# Designing a minibinder against a Chloroflexota helix-turn-helix regulator

The target is a helix-turn-helix transcriptional regulator from Chloroflexota.

Target sequence: MVDTEQPANRRLPKNFLTPWVLLVLKQWSLHGYLIMQQLNSMGFAEVDHPTLYRELRRLEKDGHVESEWQTDGSGPAKRVYRITEAGEQLLMGWTEVVSGYQRMIAGFFDLYAQAFGMAPPTTGGAPTAEPDADGNNDATES

Starting binder: MSKGEELYLRMIEAMNEAEKEAWEKFRREKERRSKEGELTPEEVAELARETFQEAFNKVVNEFSQ

Here is the predicted structure of the unmutated complex.
């Protein structure tokens, strides 16, 4: 899938809920409304119901989440979701993907700080794979 | 190996490849723009953010389909 022509590639994709939904469901089995509340508390107030339920349906189809109808006897039945063992493995995979993004950002700032003599921001690491990068702009002959 | 383990390894591999490609693209585009004029630190930082975000989004889209 090539999205190189989309001007919004600088924004987090709308459907990037998977690790957060799985993380929430790693803690609790919840119906969709409570999942939304947890996501909102994490800063995902822009997520709407159709987007969340589409993601939950996809995760269930792929075997990463499962659901059942439950009632406490005092109100209508609610569909309760829980993470599966396969979902926990998927969550671990997403953790590695997010770590890779953090490495790119941290590595850039470490090179930038070296090039311009700035104190490094609070980052987790340096890019050891690219030691000869000339990140400074003091080559001003152009 | 289980399907979950296979997916996990595929995600790691995809992200590692995306990281390599993002750094190559960032360096290539930075050099290209430098030939057109001196880049400010802010312009370099914005290029990096755009490039790394694009690589991350590509991996996210691959595994969120």
């Amino acid at each position: 899938m090539v999205d190189t022509e989309q001007p919004a590639n600088r924004r987090l994709p709308k459907n990037f809920l998977t690790p957060w939904v799985l993380l929430v469901l790693k803690q609790w089995s919840l119906h969709g409304y409570l999942i939304m509340q947890q996501l909102n508390s994490m800063g995902f107030a822009e997520v709407d119901h159709p987007t969340l339920y589409r993601e939950l349906r996809r995760l269930e189809k792929d075997g990463h989440v499962e659901s059942e109808w439950q009632t406490d006897g005092s109100g209508p039945a609610k569909r309760v979701y829980r993470i599966t063992e396969a979902g926990e493995q998927l969550l671990m995979g997403w953790t590695e993907v997010v770590s890779g993004y953090q490495r790119m950002i941290a590595g850039f700032f470490d090179l930038y700080a070296q090039a311009f003599g700035m104190a490094p921001p609070t980052t987790g690491g340096a890019p050891t794979a690219e030691p000869d990068a000339d990140g400074n702009n003091d080559a001003t002959e152009s | 190996m289980s399907k979950g383990e296979e997916l996990y390894l595929r995600m790691i591999e995809a992200m590692n490849e995306a990281e390599k490609e993002a750094w190559e693209k960032f360096r290539r585009e930075k050099e290209r723009r430098s030939k057109e004029g001196e880049l400010t630190p802010e312009e370099v930082a914005e290029l990096a953010r755009e490039t790394f975000q694009e690589a991350f989004n590509k991996v996210v889209n691959e595994f969120s389909q």

All structures and binding outcomes here are computed predictions, not laboratory measurements.

## Ala22Leu + Asn61Tyr

Ala22Leu + Asn61Tyr is predicted to be very damaging, so the starting design stays. The binder's Ala22, on helix 1, only grazes target Met104, and its Asn61, on helix 2, grazes target Pro13 and Asn15. With both enlarged, no reliable complex emerges. Crowding at either site is a possible cause.

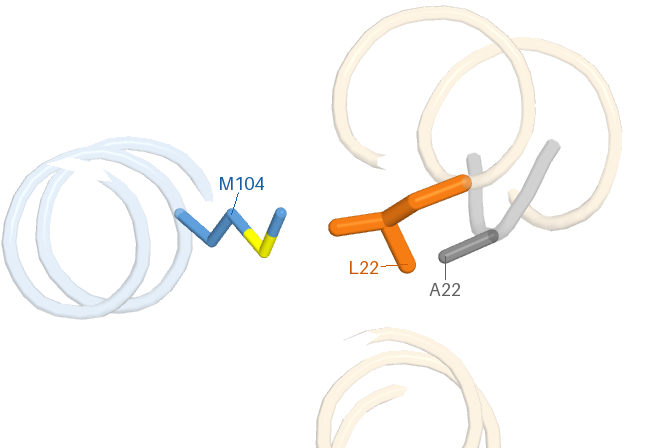
Ala22Leu near target Met104, with the old side chain in gray, the new one in orange and the target in blue. Dashes in these pictures mark polar contacts in a single prediction; the description keeps to bonds found in a majority of the models.

## Tyr8Asn + Pro41Val + Glu50Thr

Tyr8Asn + Pro41Val + Glu50Thr is expected to hurt and is dropped. On helix 1, Tyr8 lies across target Met92, Gly93 and Glu96. Of these, the shorter asparagine keeps only Met92, though it adds a hydrogen bond to target Gln89. Val41 preserves the proline's contacts with target Tyr112 and Phe116, and position 50 has no lasting contact either way. Reduced coverage at position 8 may explain the decline.

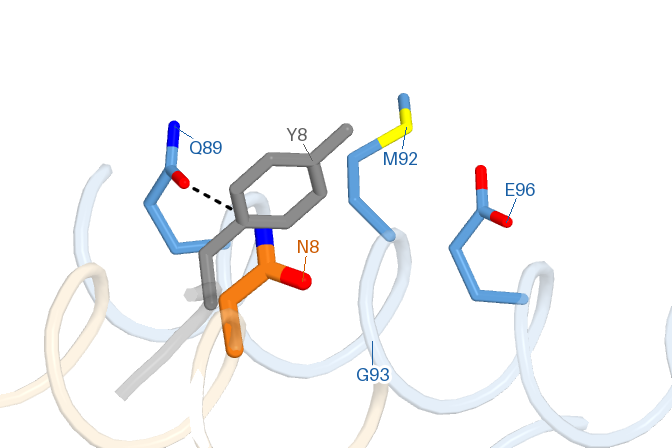
Tyr8Asn beside target Gln89, Met92, Gly93 and Glu96.

## Met11Ile + Met15Tyr

With Met11Ile + Met15Tyr, predicted affinity is much lower, and the pair is discarded. The binder's Met11 nestles against target Leu90, Gly93, Trp94 and Val97, and its Met15 against Val97 and Gly100. The variant cannot be placed with confidence. Target glycines let a helix approach closely, perhaps leaving little room for a branched isoleucine or a bulky ring.

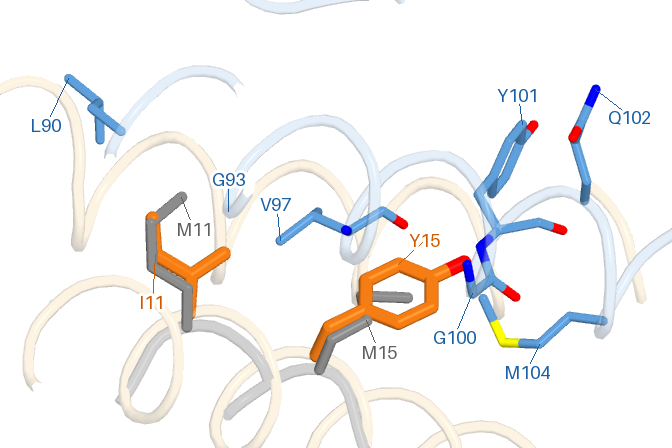
Met11Ile and Met15Tyr, laid onto the earlier design's pose, near target Leu90, Gly93, Val97 and Gly100.

## Arg49Leu + Gln53Tyr

Arg49Leu + Gln53Tyr is predicted to be advantageous, and this becomes the best design so far. On helix 2, Arg49 has no lasting partner, whereas leucine reaches target Asn9. Tyr53 trades the glutamine's hydrogen bond to target Tyr101 for packing against Arg11 and Pro13 in a target loop. The binder's Met15 also gains target Tyr101, and its Phe56 gains Pro13. Aromatic rings sit well against proline, but the two mutations' contributions cannot be separated.

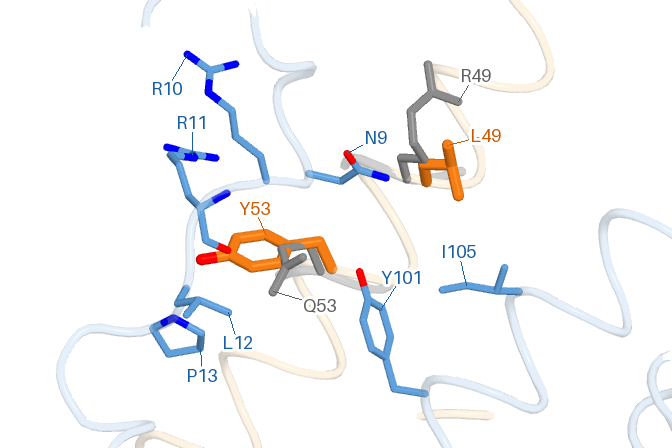
Arg49Leu and Gln53Tyr near target Asn9, Arg11, Pro13 and Tyr101.

## Glu5Asp + Glu19Asp

Glu5Asp + Glu19Asp is predicted to be tolerated but brings no gain, so it is not kept. Asp5 hydrogen-bonds to target Gln89, which the glutamate only brushes. Asp19 still meets target Met104 but loses Gly100 and the salt bridge to Arg103. Either that bridge contributes little or the new hydrogen bond offsets its loss.

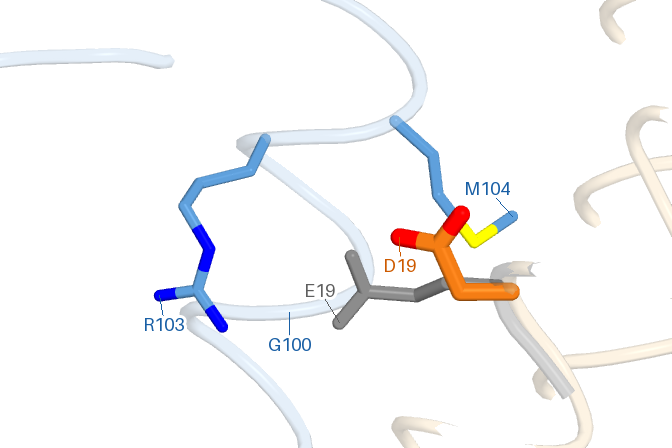
Glu19Asp beside target Gly100, Arg103 and Met104.

## Tyr8Arg + Met15Gln

Tyr8Arg + Met15Gln leaves predicted affinity about the same and is not adopted. Arg8 gives up target Glu96 but still covers Met92 and Gly93, and hydrogen-bonds to Gln89. Gln15 keeps target Val97 and Gly100 while losing Tyr101. Both replacements are long and flexible, which may let them lie along the target helix despite their polar tips.

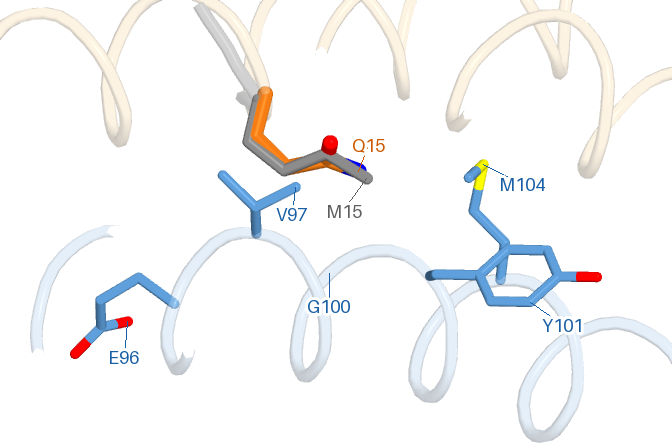
Met15Gln near target Val97, Gly100 and Tyr101.

## Phe26Gly + Leu49Val + Val60Ala

Phe26Gly + Leu49Val + Val60Ala is expected to hurt badly and is discarded. Each mutation shrinks a contacting side chain: Phe26 meets target Phe108, Leu49 meets Asn9, and Val60 meets Pro13, Phe16 and Trp94. No dependable binding arrangement is found. Lost nonpolar surface is a likely cause, and glycine may also destabilize helix 1.

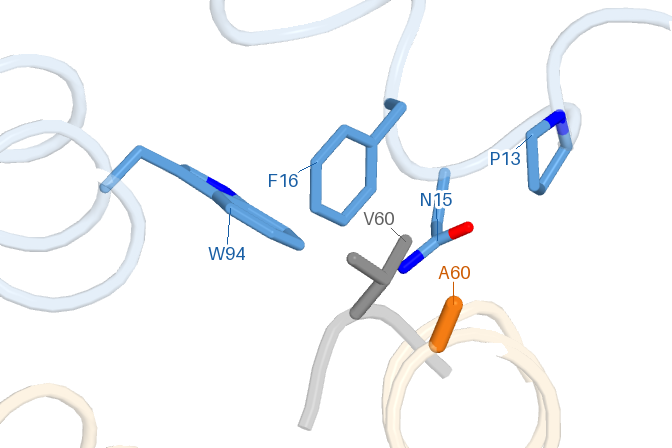
Val60Ala near target Pro13, Phe16 and Trp94.

## Gly4Ala + Leu49Glu + Asn57Asp

Gly4Ala + Leu49Glu + Asn57Asp is predicted to be tolerated, with no net benefit, and is set aside. Gly4 hardly reaches target Gln89, but alanine settles against both Ala86 and Gln89. Meanwhile, Glu49 loses target Asn9 and merely skims Pro7. Asp57 loosens its hold on target Pro13, which also slips away from binder Tyr53, Phe56 and Val60. Gains on helix 1 may balance losses on helix 2.

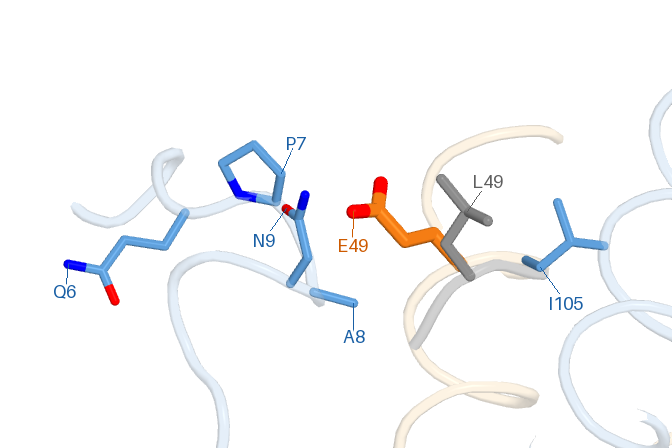
Leu49Glu near target Pro7, Asn9 and Ile105.

## Tyr8Met + Ile12Tyr + Val59Tyr

Predicted affinity is far lower with Tyr8Met + Ile12Tyr + Val59Tyr, and none is retained. Tyr8 and Ile12 both rest against target Glu96, while Val59 meets target Val97. The variant yields no trustworthy complex. Rings replacing compact side chains at 12 and 59 could hold the helices off the target, though this is an inference.

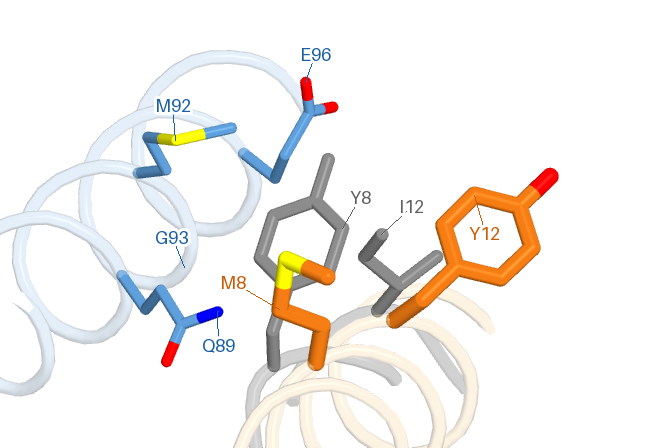
Tyr8Met and Ile12Tyr, laid onto the earlier design's pose, near target Met92, Gly93 and Glu96.

## Pro41Asp + Asn57Lys + Val60Ala

Pro41Asp + Asn57Lys + Val60Ala is predicted to be damaging and is dropped. Asp41 keeps target Phe116 but loses Tyr112. Lys57 and Ala60 both lose target Pro13, although the alanine still touches Phe16 and Trp94. The binder's Phe26 also parts from target Phe108. A new backbone hydrogen bond between binder Gln65 and target Arg58 apparently cannot make up for thinner packing at both ends of helix 2.

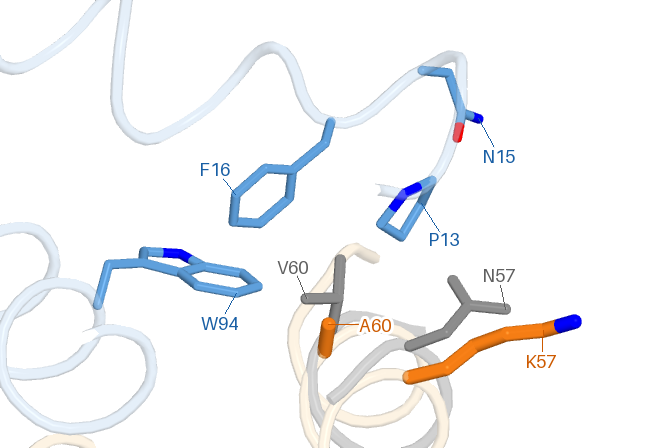
Asn57Lys and Val60Ala near target Pro13, Asn15, Phe16 and Trp94.

## Tyr8Val + Met15Leu

Tyr8Val + Met15Leu is expected to hurt substantially and is not kept. Val8 retains target Met92 and Gly93 but loses Glu96, and Leu15 retains Val97 and Gly100 but loses Tyr101. The tolerated Tyr8Arg + Met15Gln loses those same contacts, so they alone do not explain the drop. Valine offers no hydrogen bond to target Gln89, and branched side chains may fit this close approach poorly.

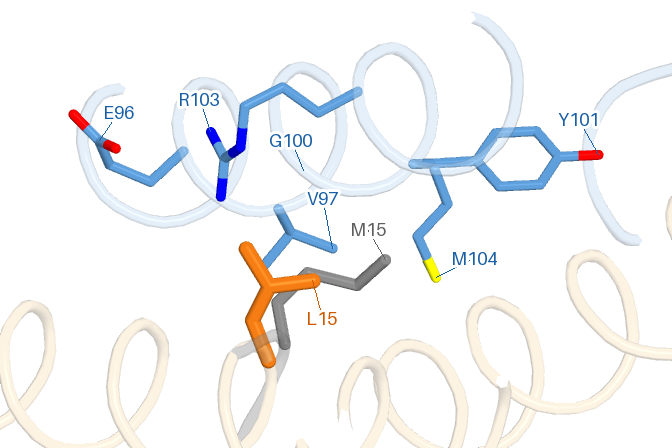
Met15Leu near target Val97, Gly100 and Tyr101.

## Glu5Val + Tyr8Leu + Phe52Asn

Glu5Val + Tyr8Leu + Phe52Asn is predicted to be severely damaging and is discarded. Glu5 is peripheral, and Tyr8 covers the target helix around Gly93. Phe52 sits among target Tyr101, Met104 and Phe108, a nonpolar patch that a small, polar asparagine would fill poorly. That is a plausible cause, but the variant has no reliable placement to inspect.

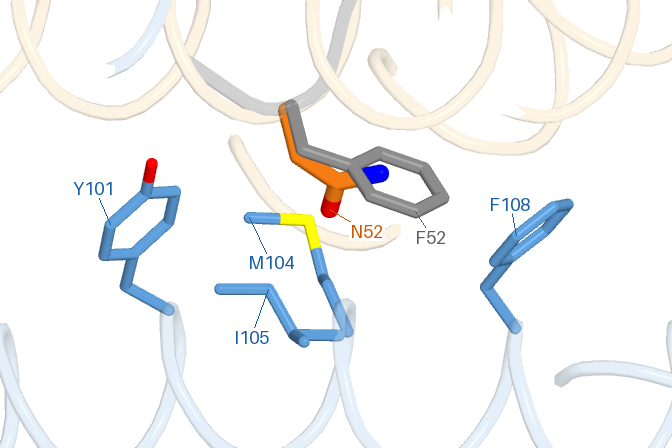
Phe52Asn, laid onto the earlier design's pose, near target Tyr101, Met104, Ile105 and Phe108.

## Met11Phe + Ile12Ser + Phe52Ala

Met11Phe + Ile12Ser + Phe52Ala makes predicted affinity much lower and is also left behind. No convincing complex forms in the model. A rigid ring may not fit where Met11 meets target Gly93 and Trp94. Serine offers less surface than Ile12 to target Glu96, and alanine removes the ring that contacts target Phe108. Any of these could be responsible.

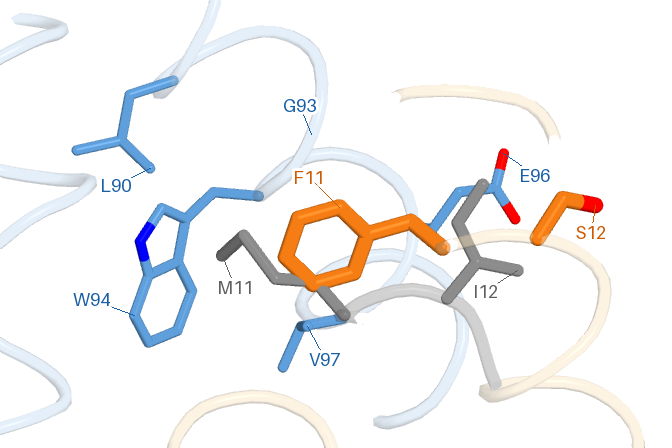
Met11Phe and Ile12Ser near target Leu90, Gly93, Trp94, Glu96 and Val97.

## Gly4Ala + Arg27Tyr + Lys30Leu

Gly4Ala + Arg27Tyr + Lys30Leu is expected to help, and all three join the best design so far. Ala4 again meets target Ala86 and Gln89, and alanine generally stabilizes a helix better than glycine. Tyr27 just brushes target Leu111, where arginine has no lasting contact, and position 30 has none before or after. Binder Tyr8 gains target Gln89, and Leu49 gains Phe109. Ala4 makes the clearest new contacts of the three, but is never tested alone.

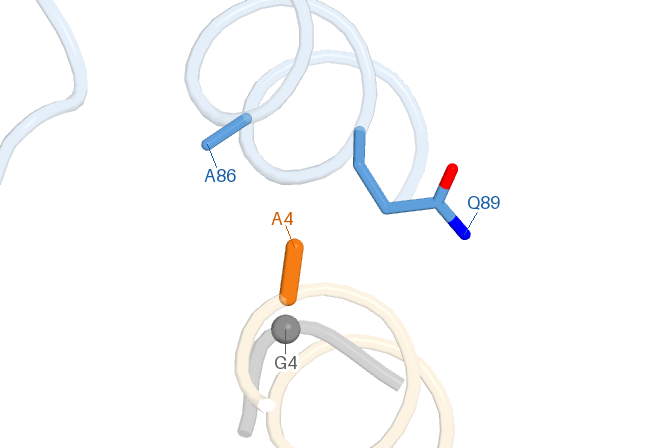
Gly4Ala beside target Ala86 and Gln89.

## Ala4Gly + Trp23Phe + Tyr53Gln

Ala4Gly + Trp23Phe + Tyr53Gln is predicted to be highly damaging and is dropped. Gly4 loses target Ala86 and most of its contact with Gln89, and Gln53 leaves target Pro13 for Arg10. On helix 1, Trp23 spans target Met104, Gly107, Phe108 and Leu111, but the smaller phenylalanine misses Phe108. Two mutations undo parts of earlier improvements, so the ring change cannot take all the blame.

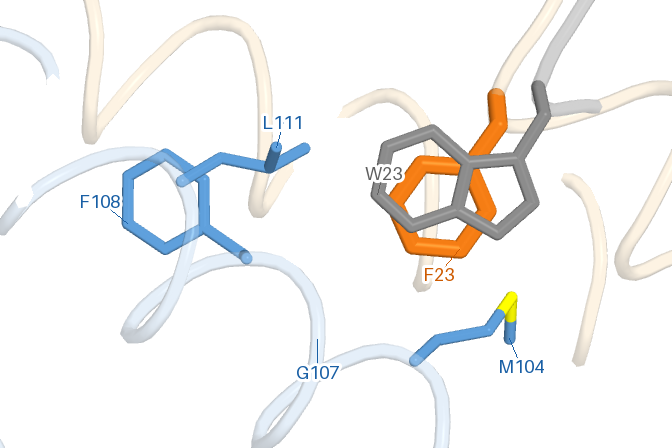
Trp23Phe against target Met104, Gly107, Phe108 and Leu111.

## Glu19Arg + Phe52Leu

Predicted affinity is far lower with Glu19Arg + Phe52Leu, so neither is kept. Arg19 loses target Gly100 and replaces the salt bridge to Arg103 with a like charge. Leu52 keeps target Met104 and gains Ile105, but loses the aromatic Tyr101 and Phe108. The binder's Trp23 also pulls away from target Met104, Gly107 and Leu111. Since aspartate at 19 was tolerated without the bridge, repulsion or the missing ring seems a likelier cause.

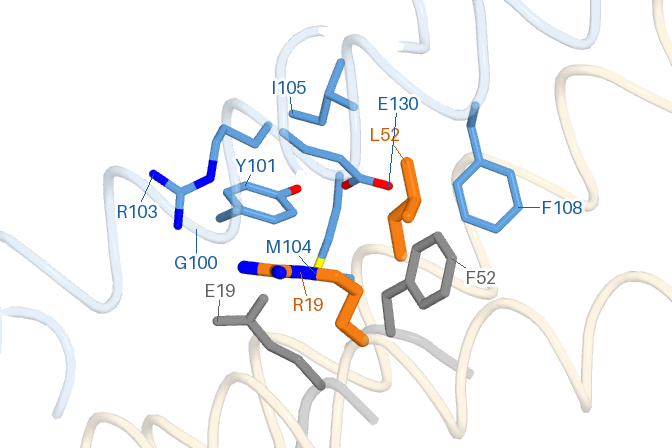
Glu19Arg and Phe52Leu near target Tyr101, Arg103, Met104 and Phe108.

## Tyr8Arg + Ser34Thr

Tyr8Arg + Ser34Thr is predicted to be tolerated, without improvement, and is not adopted. Arg8 again loses target Glu96, keeps Gln89, Met92 and Gly93, and adds a hydrogen bond to Gln89. Neither residue at position 34 steadily touches the target, so this is good evidence that arginine can stand in for Tyr8.

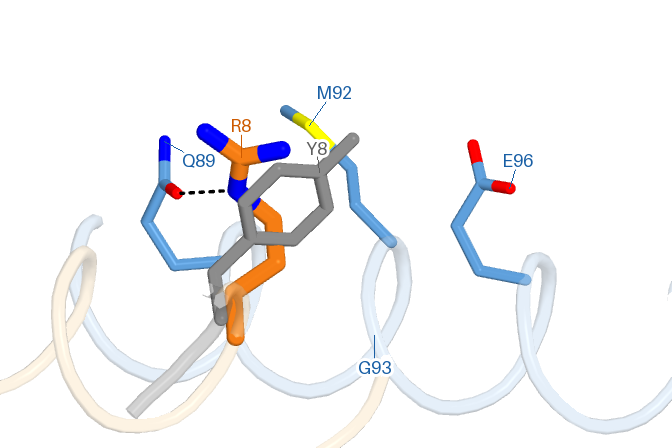
Tyr8Arg beside target Gln89, Met92, Gly93 and Glu96.

## Met11Leu + Glu19Phe + Trp23Ile

Met11Leu + Glu19Phe + Trp23Ile is expected to hurt greatly and is discarded. It alters helix 1 opposite target Gly93, Gly100 and Gly107, and the binder can no longer be placed reliably. Leucine introduces a branch, phenylalanine swaps the partner of target Arg103 for a bulky ring, and isoleucine lacks tryptophan's broad face. Their separate effects are unknown.

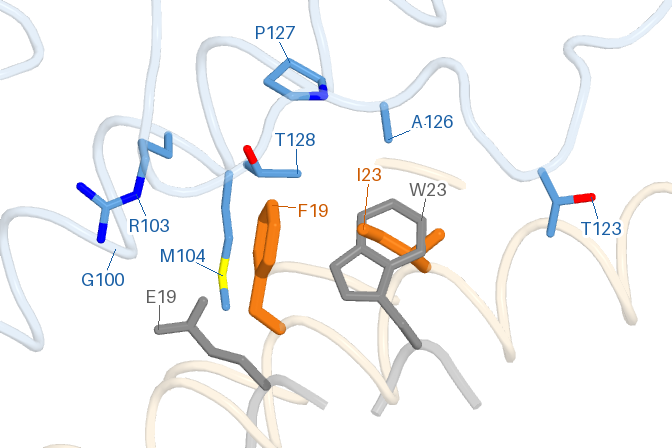
Glu19Phe and Trp23Ile near target Gly100, Arg103 and Met104.

## What this target wants from a binder

The best design overall carries Gly4Ala + Arg27Tyr + Lys30Leu + Arg49Leu + Gln53Tyr. Its interface is modelled with confidence, and its predicted affinity is much higher than that of the starting design.

Final binder: MSKAEELYLRMIEAMNEAEKEAWEKFYRELERRSKEGELTPEEVAELALETFYEAFNKVVNEFSQ

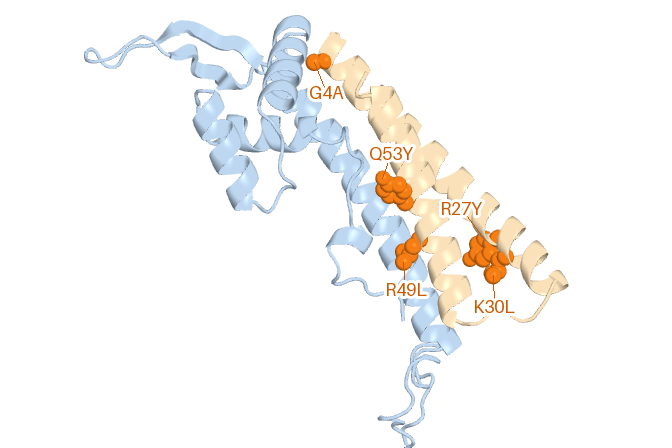
The final complex, with the target in pale blue, the binder in pale orange and the side chains that differ from the start as orange spheres.

The predictions favor two binder helices lying along the target's largely nonpolar helix from Ala86 to Phe116. On binder helix 1, they favor alanine at 4, a long side chain with a polar tip at 8 (tyrosine or arginine), and methionine at 11. Position 15 appears to suit unbranched methionine or glutamine, and 19 an acid, though its salt bridge may be dispensable. Trp23 and Phe26 supply broad rings against target Phe108.

On helix 2, the predictions favor phenylalanine at 52, against target Tyr101, Met104 and Phe108. Leu49 meets target Ile105 and Phe109 in the final model, while Tyr53, Asn57 and Val60 gather around target Pro13. Binder Phe56 and Phe63, never mutated, cover the patch formed by target Phe16, Trp94, Val97 and Tyr101.

The predictions argue against added bulk or branching opposite the target's glycines, smaller side chains at 23, 26, 52 and 60, and a positive charge facing target Arg103. Because every variant combines mutations, these preferences for single positions remain inferences.